The target was a histidine kinase from Sphingomonas, possibly a single domain of it: MIRQDSIECPCVEAVYAKELSHRAANALQQAIAAVHLSKRGAVDLDDVMVRLHATAALHHVLRRSSGGLVNAADEINDVCAASVAAAGAGDNVTIAVDLDAVLADRAVVRPVLMMVAELVSNAVRHAFPNNTGTVYLEMRHSGMTTFVVVEDDGVCGGWHRPGGQGGDIIDGLARSAGGRVVRSLTPGGSSRVEVILPSLAVAAASPVGHA

The starting binder was a nanobody, numbered sequentially along its chain: QVQLQESGGGLVMTGGSLRLSCAVSGRDLDNDFVAWFRQAPGKEREFVSGMYWFSSLKYSADSVKDRFTISRDKTKNTVYLQMNSLKPEDTAVYYCAAVEREDDPSLDDWKELFYWGQGTQVTVSS

Co-folded model of the target and the binder:
């Protein structure tokens, strides 16, 4: 009898590696297309170079090894900034970031980094070039749960709907990390995506000088 | 038994301020949406302002945006509504609500269950 959970159940590292490989392949195809357009004068080569550098920076951040303790907020902020730059948002979109600082094992944080990259890219792409507005990224720890929220201040929802390719990736990564994704509209009608995970925080030893 | 107890209502002149409080007992709010609703005589209950308990992001109806601010104190398990620049049309009974989001992995959507307070009257006179 073959153990199904060891052979057919993808682990978080396998899902992450697959998605990272897909992102690299897509970036290469886009770079080739952008170079062709630039040779015909259809796009500015300087803009192509800026976006290519941002895409490479994002890939570098996402492929960092999984070892060691990190401040999860710093890692997520780096991925958010790189994702905005790689999406080519220009000046159309403001990103507001508010993240609880937490010490975590990078292996636990890595699937969150990929989810944030996808969520932020989707939100920025939805607002660009058609919208000017703000994308909010929030991370909170409450009890035994970590919440990661991406929302915008638009009046039309829909970028988070399951019909998008990015939606399936985020769901898969969340499930592999022991969590799930909740998609909703805010009371004001804008799109909200909430990723709910087991707490990322390692148990911190607090100095207890009186006990 | 979940209980929500509002306080802080009263009579205030146009342009004045009030702060409503809602103490919640019998429930861990960590995963809840907390909100204020209001109902004027002869009208339906309407959303005023809300927030997720864990979050700093706040939502308000357009009619009160920039004048009313929701907040909460996690240590007191209490929700607040700061009401500034009050107008006669703000006259209503104000209700506190906690919205439980049931986590059922067999469903695609969250189930919502509302817990309501008994309300507190706010009257804004000319």
């Amino acid at each position: 009898m073959i153990r199904q959970d060891s052979i057919e159940c993808p682990c978080v590292e396998a899902v992450y590696a697959k998605e990272l490989s897909h992102r690299a392949a897509n970036a290469l195809q886009q770079a080739i297309a952008a170079v062709h357009l630039s040779k015909r004068g259809a796009v500015d080569l300087d803009d192509v170079m800026v976006r290519l550098h941002a895409t490479a920076a994002l890939h570098h951040v996402l492929r960092r090894s999984s070892g060691g303790l990190v401040n999860a907020a710093d890692e997520i902020n780096d991925v958010c900034a790189a994702s905005v730059a790689a999406a080519g948002a220009g000046d159309n979109v403001t990103i507001a970031v508010d993240l609880d600082a937490v010490l975590a094992d990078r292996a636990v944080v890595r699937p969150v980094l990929m989810m944030v990259a996808e969520l932020v890219s989707n939100a920025v792409r939805h607002a660009f070039p058609n919208n000017t507005g703000t994308v909010y990224l929030e991370m909170r720890h409450s009890g035994m749960t970590t919440f990661v929220v991406v929302e915008d201040d638009g009046v039309c929802g829909g970028w988070h709907r399951p019909g998008g390719q990015g939606g399936d990736i985020i769901d898969g990564l969340a499930r592999s990390a022991g969590g799930r994704v909740v998609r909703s509209l805010t009371p004001g009608g804008s799109s909200r995506v909430e990723v709910i995970l087991p707490s990322l925080a390692v148990a911190a030893a607090s100095p207890v000088g009186h006990a | 038994q979940v209980q929500l107890q509002e306080s802080g209502g009263g009579l205030v002149m146009t342009g004045g301020s009030l702060r409503l409080s809602c103490a919640v007992s019998g429930r861990d709010l960590d995963n809840d949406f907390v909100a204020w609703f209001r109902q004027a005589p002869g009208k339906e209950r309407e959303f005023v302002s809300g927030m997720y308990w864990f979050s700093s992001l706040k939502y308000s109806a357009d009619s009160v945006k920039d004048r009313f601010t929701i907040s909460r104190d996690k240590t007191k398990n209490t929700v607040y509504l700061q009401m500034n620049s009050l107008k006669p049309e703000d006259t209503a009974v104000y209700y506190c609500a906690a919205v439980e989001r049931e986590d059922d992995p067999s469903l695609d959507d969250w189930k919502e269950l509302f817990y309501w307070g008994q309300g507190t009257q706010v009257t804004v006179s000319s």

Every structure and binding outcome described here was predicted by computation, not measured.

## Step 1: Y52T

Tyr52, in the binder's CDR2, rested against target Arg192. Replacing it with threonine brought a large predicted loss, and no reliable pose remained. A short side chain probably could not cover the arginine as the ring had.

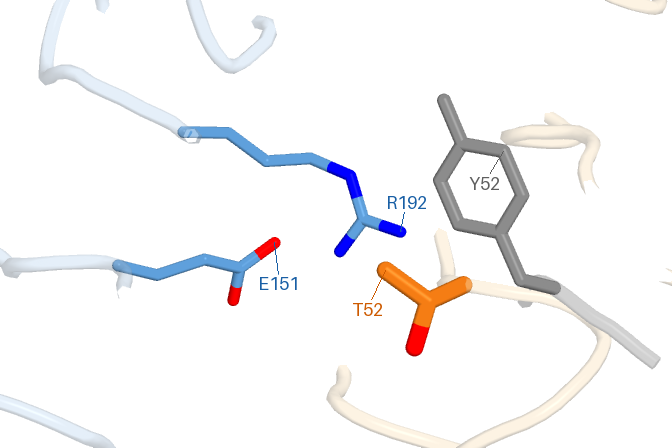
Y52T beside target Glu151 and Arg192, with the old side chain gray, the new one orange and target residues blue. Throughout, dashed lines are the polar contacts of just the one model drawn; some don't hold up in repeat predictions, and the text doesn't count them.

## Step 2: Y59K

Tyr59, also in CDR2, hydrogen-bonded to target Glu151 and lay against Glu151, Thr186 and Pro187. With lysine there, predicted affinity fell sharply and the binder could not be placed confidently. Although lysine complements glutamate in charge, it presumably lacked the broad packing surface needed.

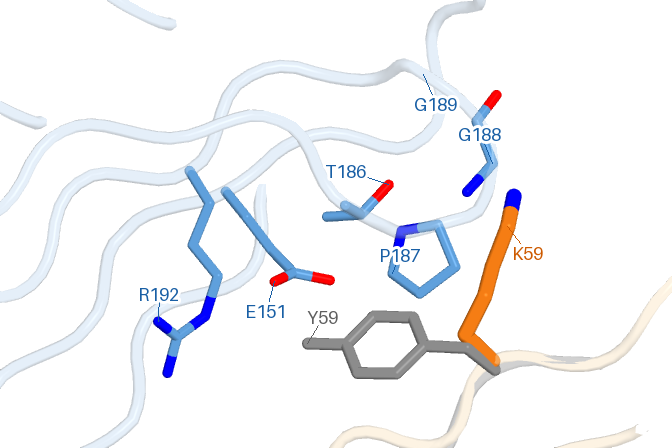
Y59K laid onto the earlier pose, near target Glu151, Thr186 and Pro187.

## Step 3: F54E/L57F/Y59T/W110I

Besides Tyr59, three hydrophobic binder residues changed. Phe54 had contacted target Arg140, Phe147, Val149 and Glu194; Leu57, target Tyr136, Glu138 and Glu151; and Trp110 in CDR3, target Arg180, Val182 and Ile196. The predicted loss was large, leaving no dependable pose. Removing three aromatic side chains plausibly cost too much packing.

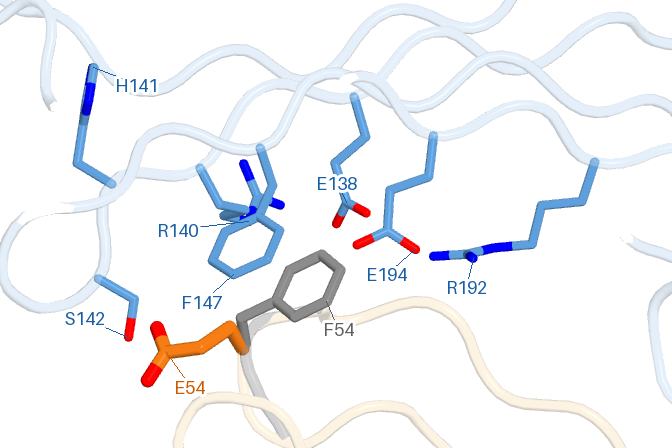
F54E laid onto the earlier pose, near target Arg140, Phe147 and Glu194.

## Step 4: D30T/F54I/S56K/R101S

Binder Phe54 changed alongside three polar residues. Asp30 in CDR1 had hydrogen-bonded to target Ser142, and Ser56 to target Glu138 and Arg140, while Arg101 in CDR3 formed a salt bridge with target Glu194. Predicted affinity dropped steeply. No convincing complex emerged, perhaps because several polar links were disturbed together.

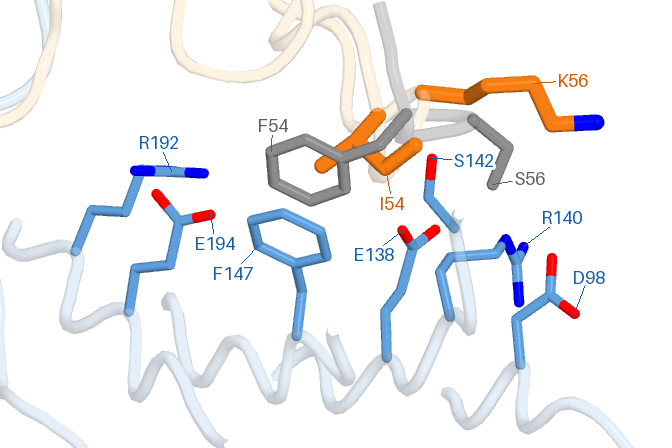
F54I and S56K near target Glu138, Arg140 and Phe147.

## Step 5: F54L/S56G/L57R/K111R

Binder Phe54, Ser56 and Leu57 faced the target strands carrying Glu138, Phe147 and Glu151, whereas Lys111 in CDR3 had no steady partner. A large predicted loss followed, without a trustworthy pose. This step alone could not assign the cause.

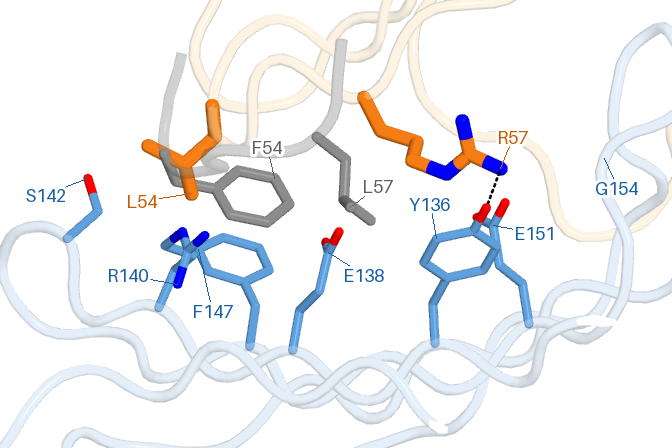
F54L and L57R near target Tyr136, Phe147 and Glu151.

## Step 6: N31F/F54L/L57R/S106N

The same mutations of Phe54 and Leu57 were combined with changes at binder Asn31, which grazed target Phe147, and binder Ser106, which lacked a stable contact. Predicted affinity rose, and this became the working design.

The new Phe31 lay against target Phe147 and Ile196, and Leu54 against target Ser142 and Phe147. Arg57 retained contact with target Tyr136 and formed a salt bridge with Glu151, while binder Asn106 only brushed target Leu185. Elsewhere, binder Phe33 reached target Pro187, and binder Asp103 hydrogen-bonded to the backbone of target Arg183. Better hydrophobic coverage and charge pairing probably helped, although no mutation was tested separately.

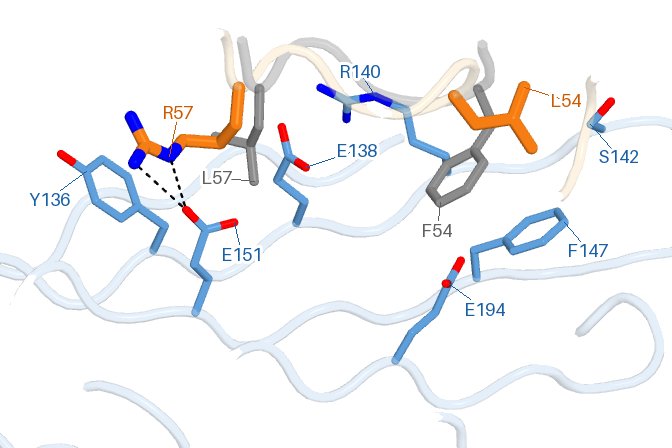
F54L and L57R among target Tyr136, Ser142, Phe147 and Glu151.

## Step 7: Y52E/R57M/E102N/D103E

Binder Tyr52, Arg57 and Asp103 engaged target Arg192, Glu151 and Arg183, respectively, and binder Glu102 skimmed target Val182 to Ser184. Mutating all four caused a large predicted loss and left the pose unresolved. Giving up both a ring and a salt bridge may have contributed.

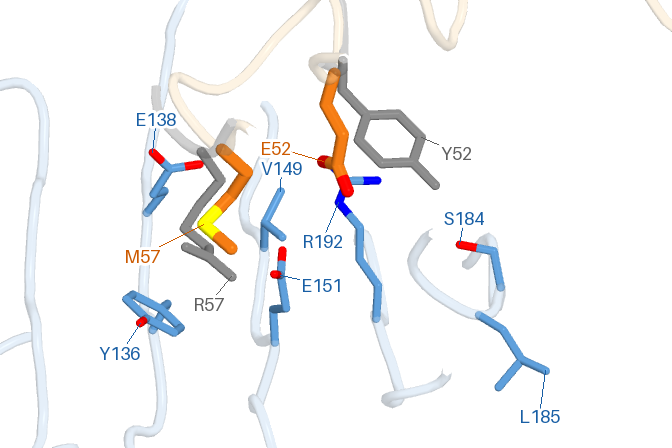
R57M and Y52E laid onto the earlier pose, near target Tyr136, Glu151 and Arg192.

## Step 8: D30G

Binder Asp30 still hydrogen-bonded to target Ser142. Glycine lowered predicted affinity. It made no lasting contact, the pose shifted, and the binder lost other interactions, including that of Phe31 with target Ile196. The aspartate seemed to help anchor CDR1.

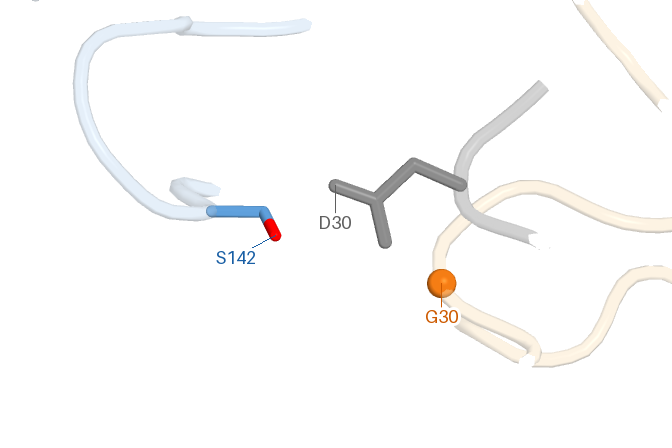
D30G beside target Ser142.

## Step 9: E102D

Binder Glu102 made only glancing contact with target Val182, Arg183 and Ser184. Shortening it gave a predicted loss. In a shifted pose, binder Asp102 grazed target Arg180 and binder Asp103 formed a salt bridge with it, but CDR1 lost contacts with target Ser142, Phe147 and Ile196. These apparently outweighed the new bridge.

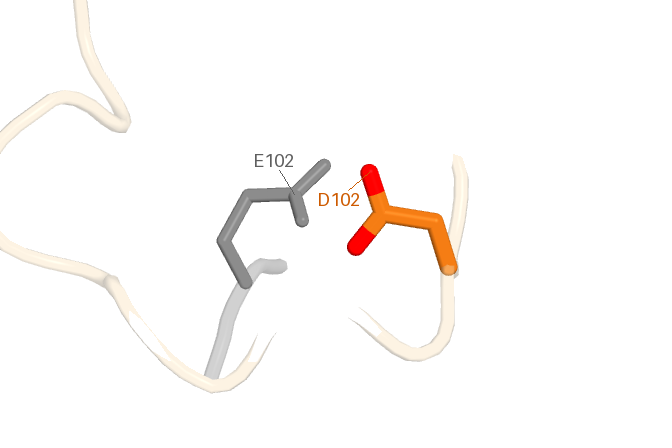
E102D, with the old binder laid onto the new pose and no target residue close enough to draw.

## Step 10: Y52Q/R57K/D103E/N106L

These mutations altered the binder's partners for target Arg192, Glu151, Arg183 and, marginally, Leu185. Predicted affinity fell far below that of the working design. The binder adopted a different pose, its Lys57 pairing with target Asp47, which suggested that the original site no longer suited it.

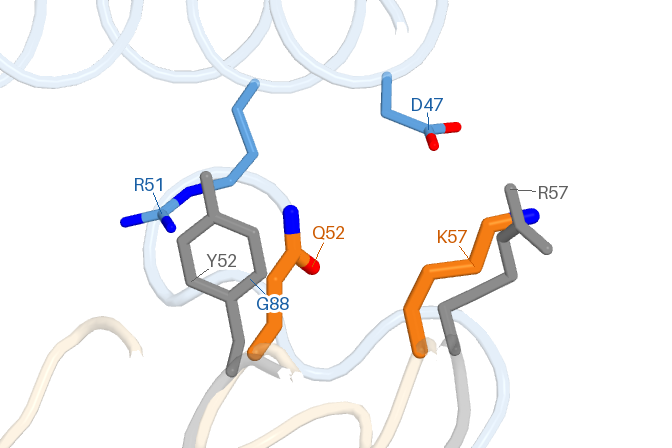
R57K and Y52Q near target Asp47, Arg51 and Gly88, with the old binder laid onto the new pose.

## Step 11: F31Y/S55T/Y59G/N106D

In the binder, Phe31 covered target Phe147 and Ile196, Ser55 hydrogen-bonded to target Glu138, Tyr59 spanned target Glu151 and Pro187, and Asn106 brushed target Leu185. The result was a large predicted loss with no credible pose. Given step 2, removing Tyr59 may have been sufficient.

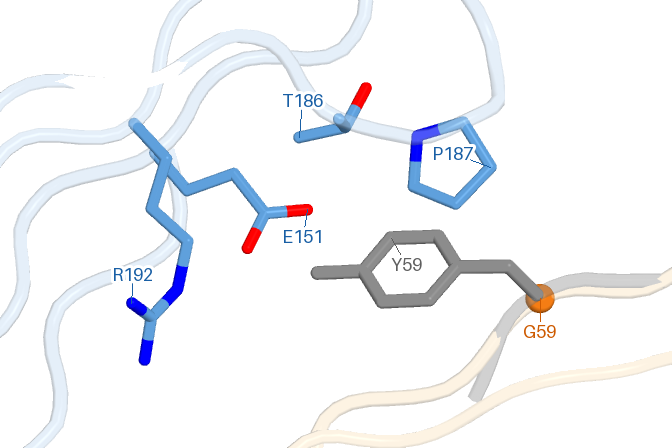
Y59G laid onto the earlier pose, near target Glu151, Thr186 and Pro187.

## Step 12: P105T

Pro105 in CDR3 sat against target Ser184. Threonine produced a predicted gain and was carried into the working design.

Thr105 formed a backbone-to-backbone hydrogen bond with target Leu185. Binder Tyr52 gained a hydrogen bond to target Ser184, and binder Asp103 added packing with target Val182 and a salt bridge with target Arg183. Proline lacks an amide hydrogen and restricts the backbone, so replacing it probably let CDR3 pair with this target strand.

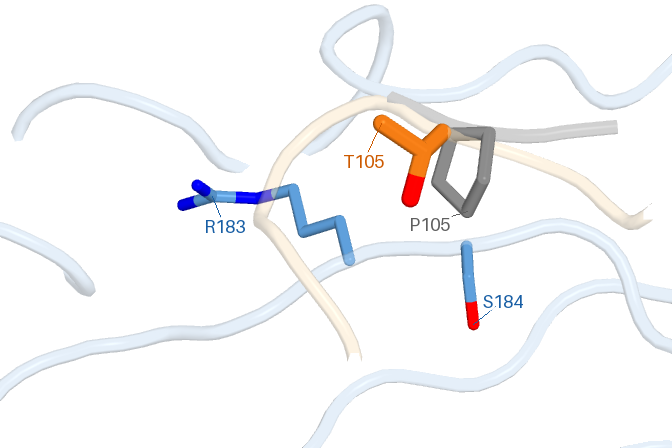
P105T beside target Arg183 and Ser184.

## Step 13: S56G

Binder Ser56 held target Glu138 through both backbone and side-chain hydrogen bonds. Predicted affinity plunged with glycine, and no pose was well supported. Loss of the hydroxyl, together with added flexibility, likely unsettled CDR2.

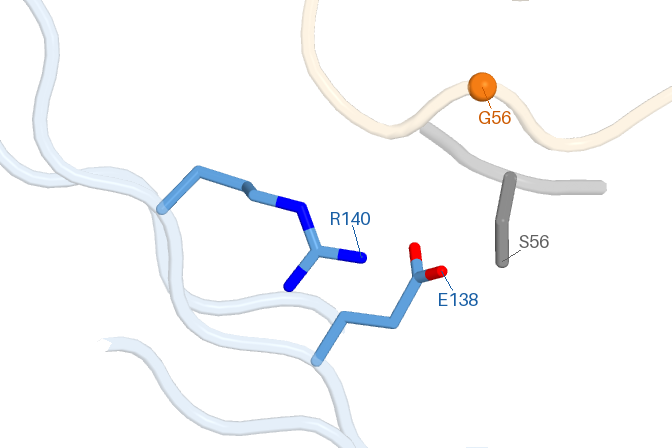
S56G laid onto the earlier pose, beside target Glu138 and Arg140.

## Step 14: K111R

Binder Lys111 had no persistent target contact. Exchanging it for arginine led to a large predicted loss. Arg111 found no steady partner either, but the pose shifted: binder Arg101 met target Phe147, while CDR1 lost contacts with target Ser142, Phe147 and Ile196. The contacts did not explain why this mutation moved the binder.

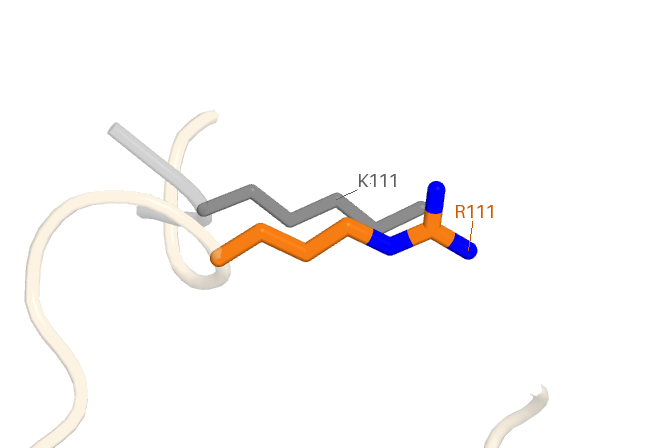
K111R, with no target residue close enough to draw.

## Step 15: F33M/Y52H/D104Q/N106D

On the binder, Phe33 touched target Pro187, Tyr52 engaged target Ser184 and Arg192, Asp104 paired backbones with target Arg183, and Asn106 grazed target Leu185. Predicted affinity fell heavily. The replacements kept most of these partners, but binder Asp30 and Phe31 lost contacts, and binder Asp32 approached target Glu194. Weaker CDR1 packing and charge repulsion were plausible causes.

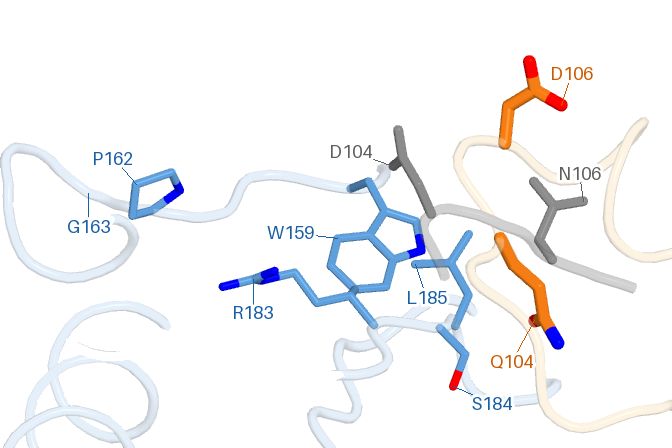
D104Q and N106D near target Arg183, Ser184 and Leu185.

## Step 16: D103E

Binder Asp103 lay against target Val182 and engaged both the backbone and the charge of target Arg183. Lengthening it resulted in a predicted loss. Glu103 merely skimmed the strand, and the hydrogen bonds from binder Tyr52 and Thr105 disappeared. With charge unchanged, side-chain length appeared to matter.

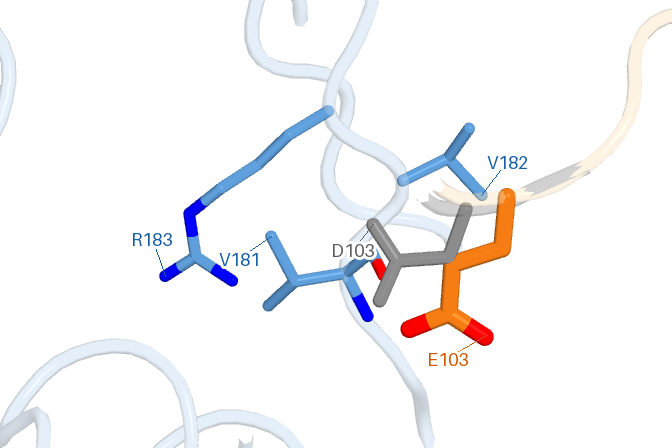
D103E beside target Val181, Val182 and Arg183.

## Step 17: D30Y/L54Q/S55N/D104V

The four original binder residues hydrogen-bonded to target Ser142, Arg140, Glu138 and Arg183, respectively, with Leu54 also covering target Phe147. A large predicted loss ensued. In the shifted pose, Tyr30 and Gln54 contacted target Phe147 and Asn55 bonded to target Arg192, but binder Asp103 and Val104 lacked the hydrogen bonds to target Arg183. Disrupted strand pairing may have outweighed the new contacts.

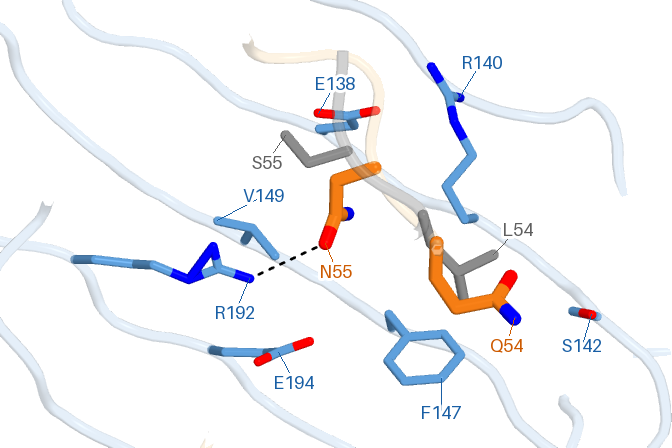
L54Q and S55N near target Glu138, Phe147 and Arg192.

## Step 18: D30E/F31Y/R101L/T105D

Binder Asp30, Arg101 and Thr105 made polar links to target Ser142, Glu194 and Leu185, respectively, while binder Phe31 covered target Thr145, Phe147 and Ile196. Predicted affinity declined steeply. Tyr31 kept most of the packing, but all three polar links vanished, which probably contributed.

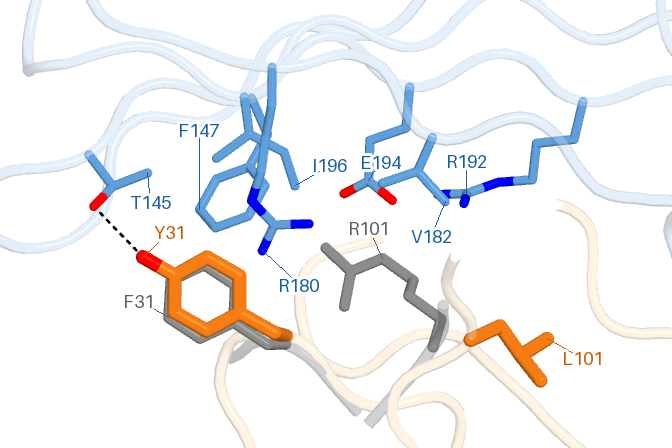
F31Y and R101L near target Phe147, Val182, Glu194 and Ile196.

## The resulting design

The best design carried N31F/F54L/L57R/P105T/S106N and showed a large predicted gain over the start, with a confidently modelled interface: QVQLQESGGGLVMTGGSLRLSCAVSGRDLDFDFVAWFRQAPGKEREFVSGMYWLSSRKYSADSVKDRFTISRDKTKNTVYLQMNSLKPEDTAVYYCAAVEREDDTNLDDWKELFYWGQGTQVTVSS

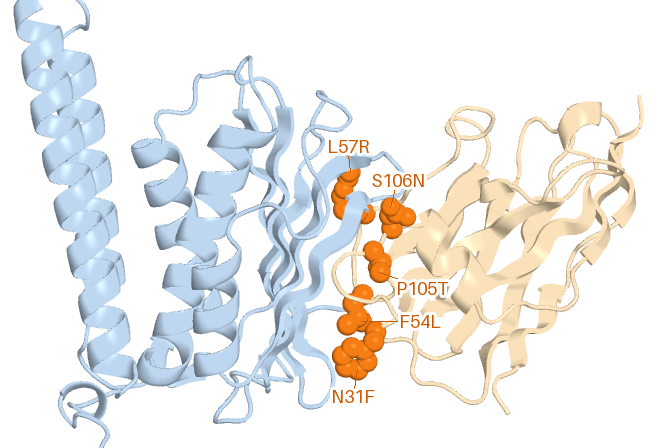
The final complex, with the target pale blue, the binder pale orange and side chains that differ from the start as orange spheres.

The predictions favored a binder that engaged the target's strands with all three loops. In CDR1, this meant Asp30 bonding to target Ser142 and an aromatic residue at 31 over target Phe147 and Ile196. In CDR2, it meant tyrosines at 52 and 59 against target Arg192 and Pro187, serines at 55 and 56 for target Glu138, a hydrophobic residue at 54, and arginine at 57 opposite target Glu151. Support for positions 31, 54, 55 and 57 came only from combined mutations.

In CDR3, the favored arrangement kept Arg101 near target Glu194, a short acid at 103, and a backbone at 104 and 105 free to pair with target Arg183 and Leu185. The predictions disfavored proline at 105, glycine at 30 or 56, and replacement of either tyrosine. Even the charge-preserving mutations E102D, D103E and K111R lowered predicted affinity, so similar chemistry did not guarantee a similar fit.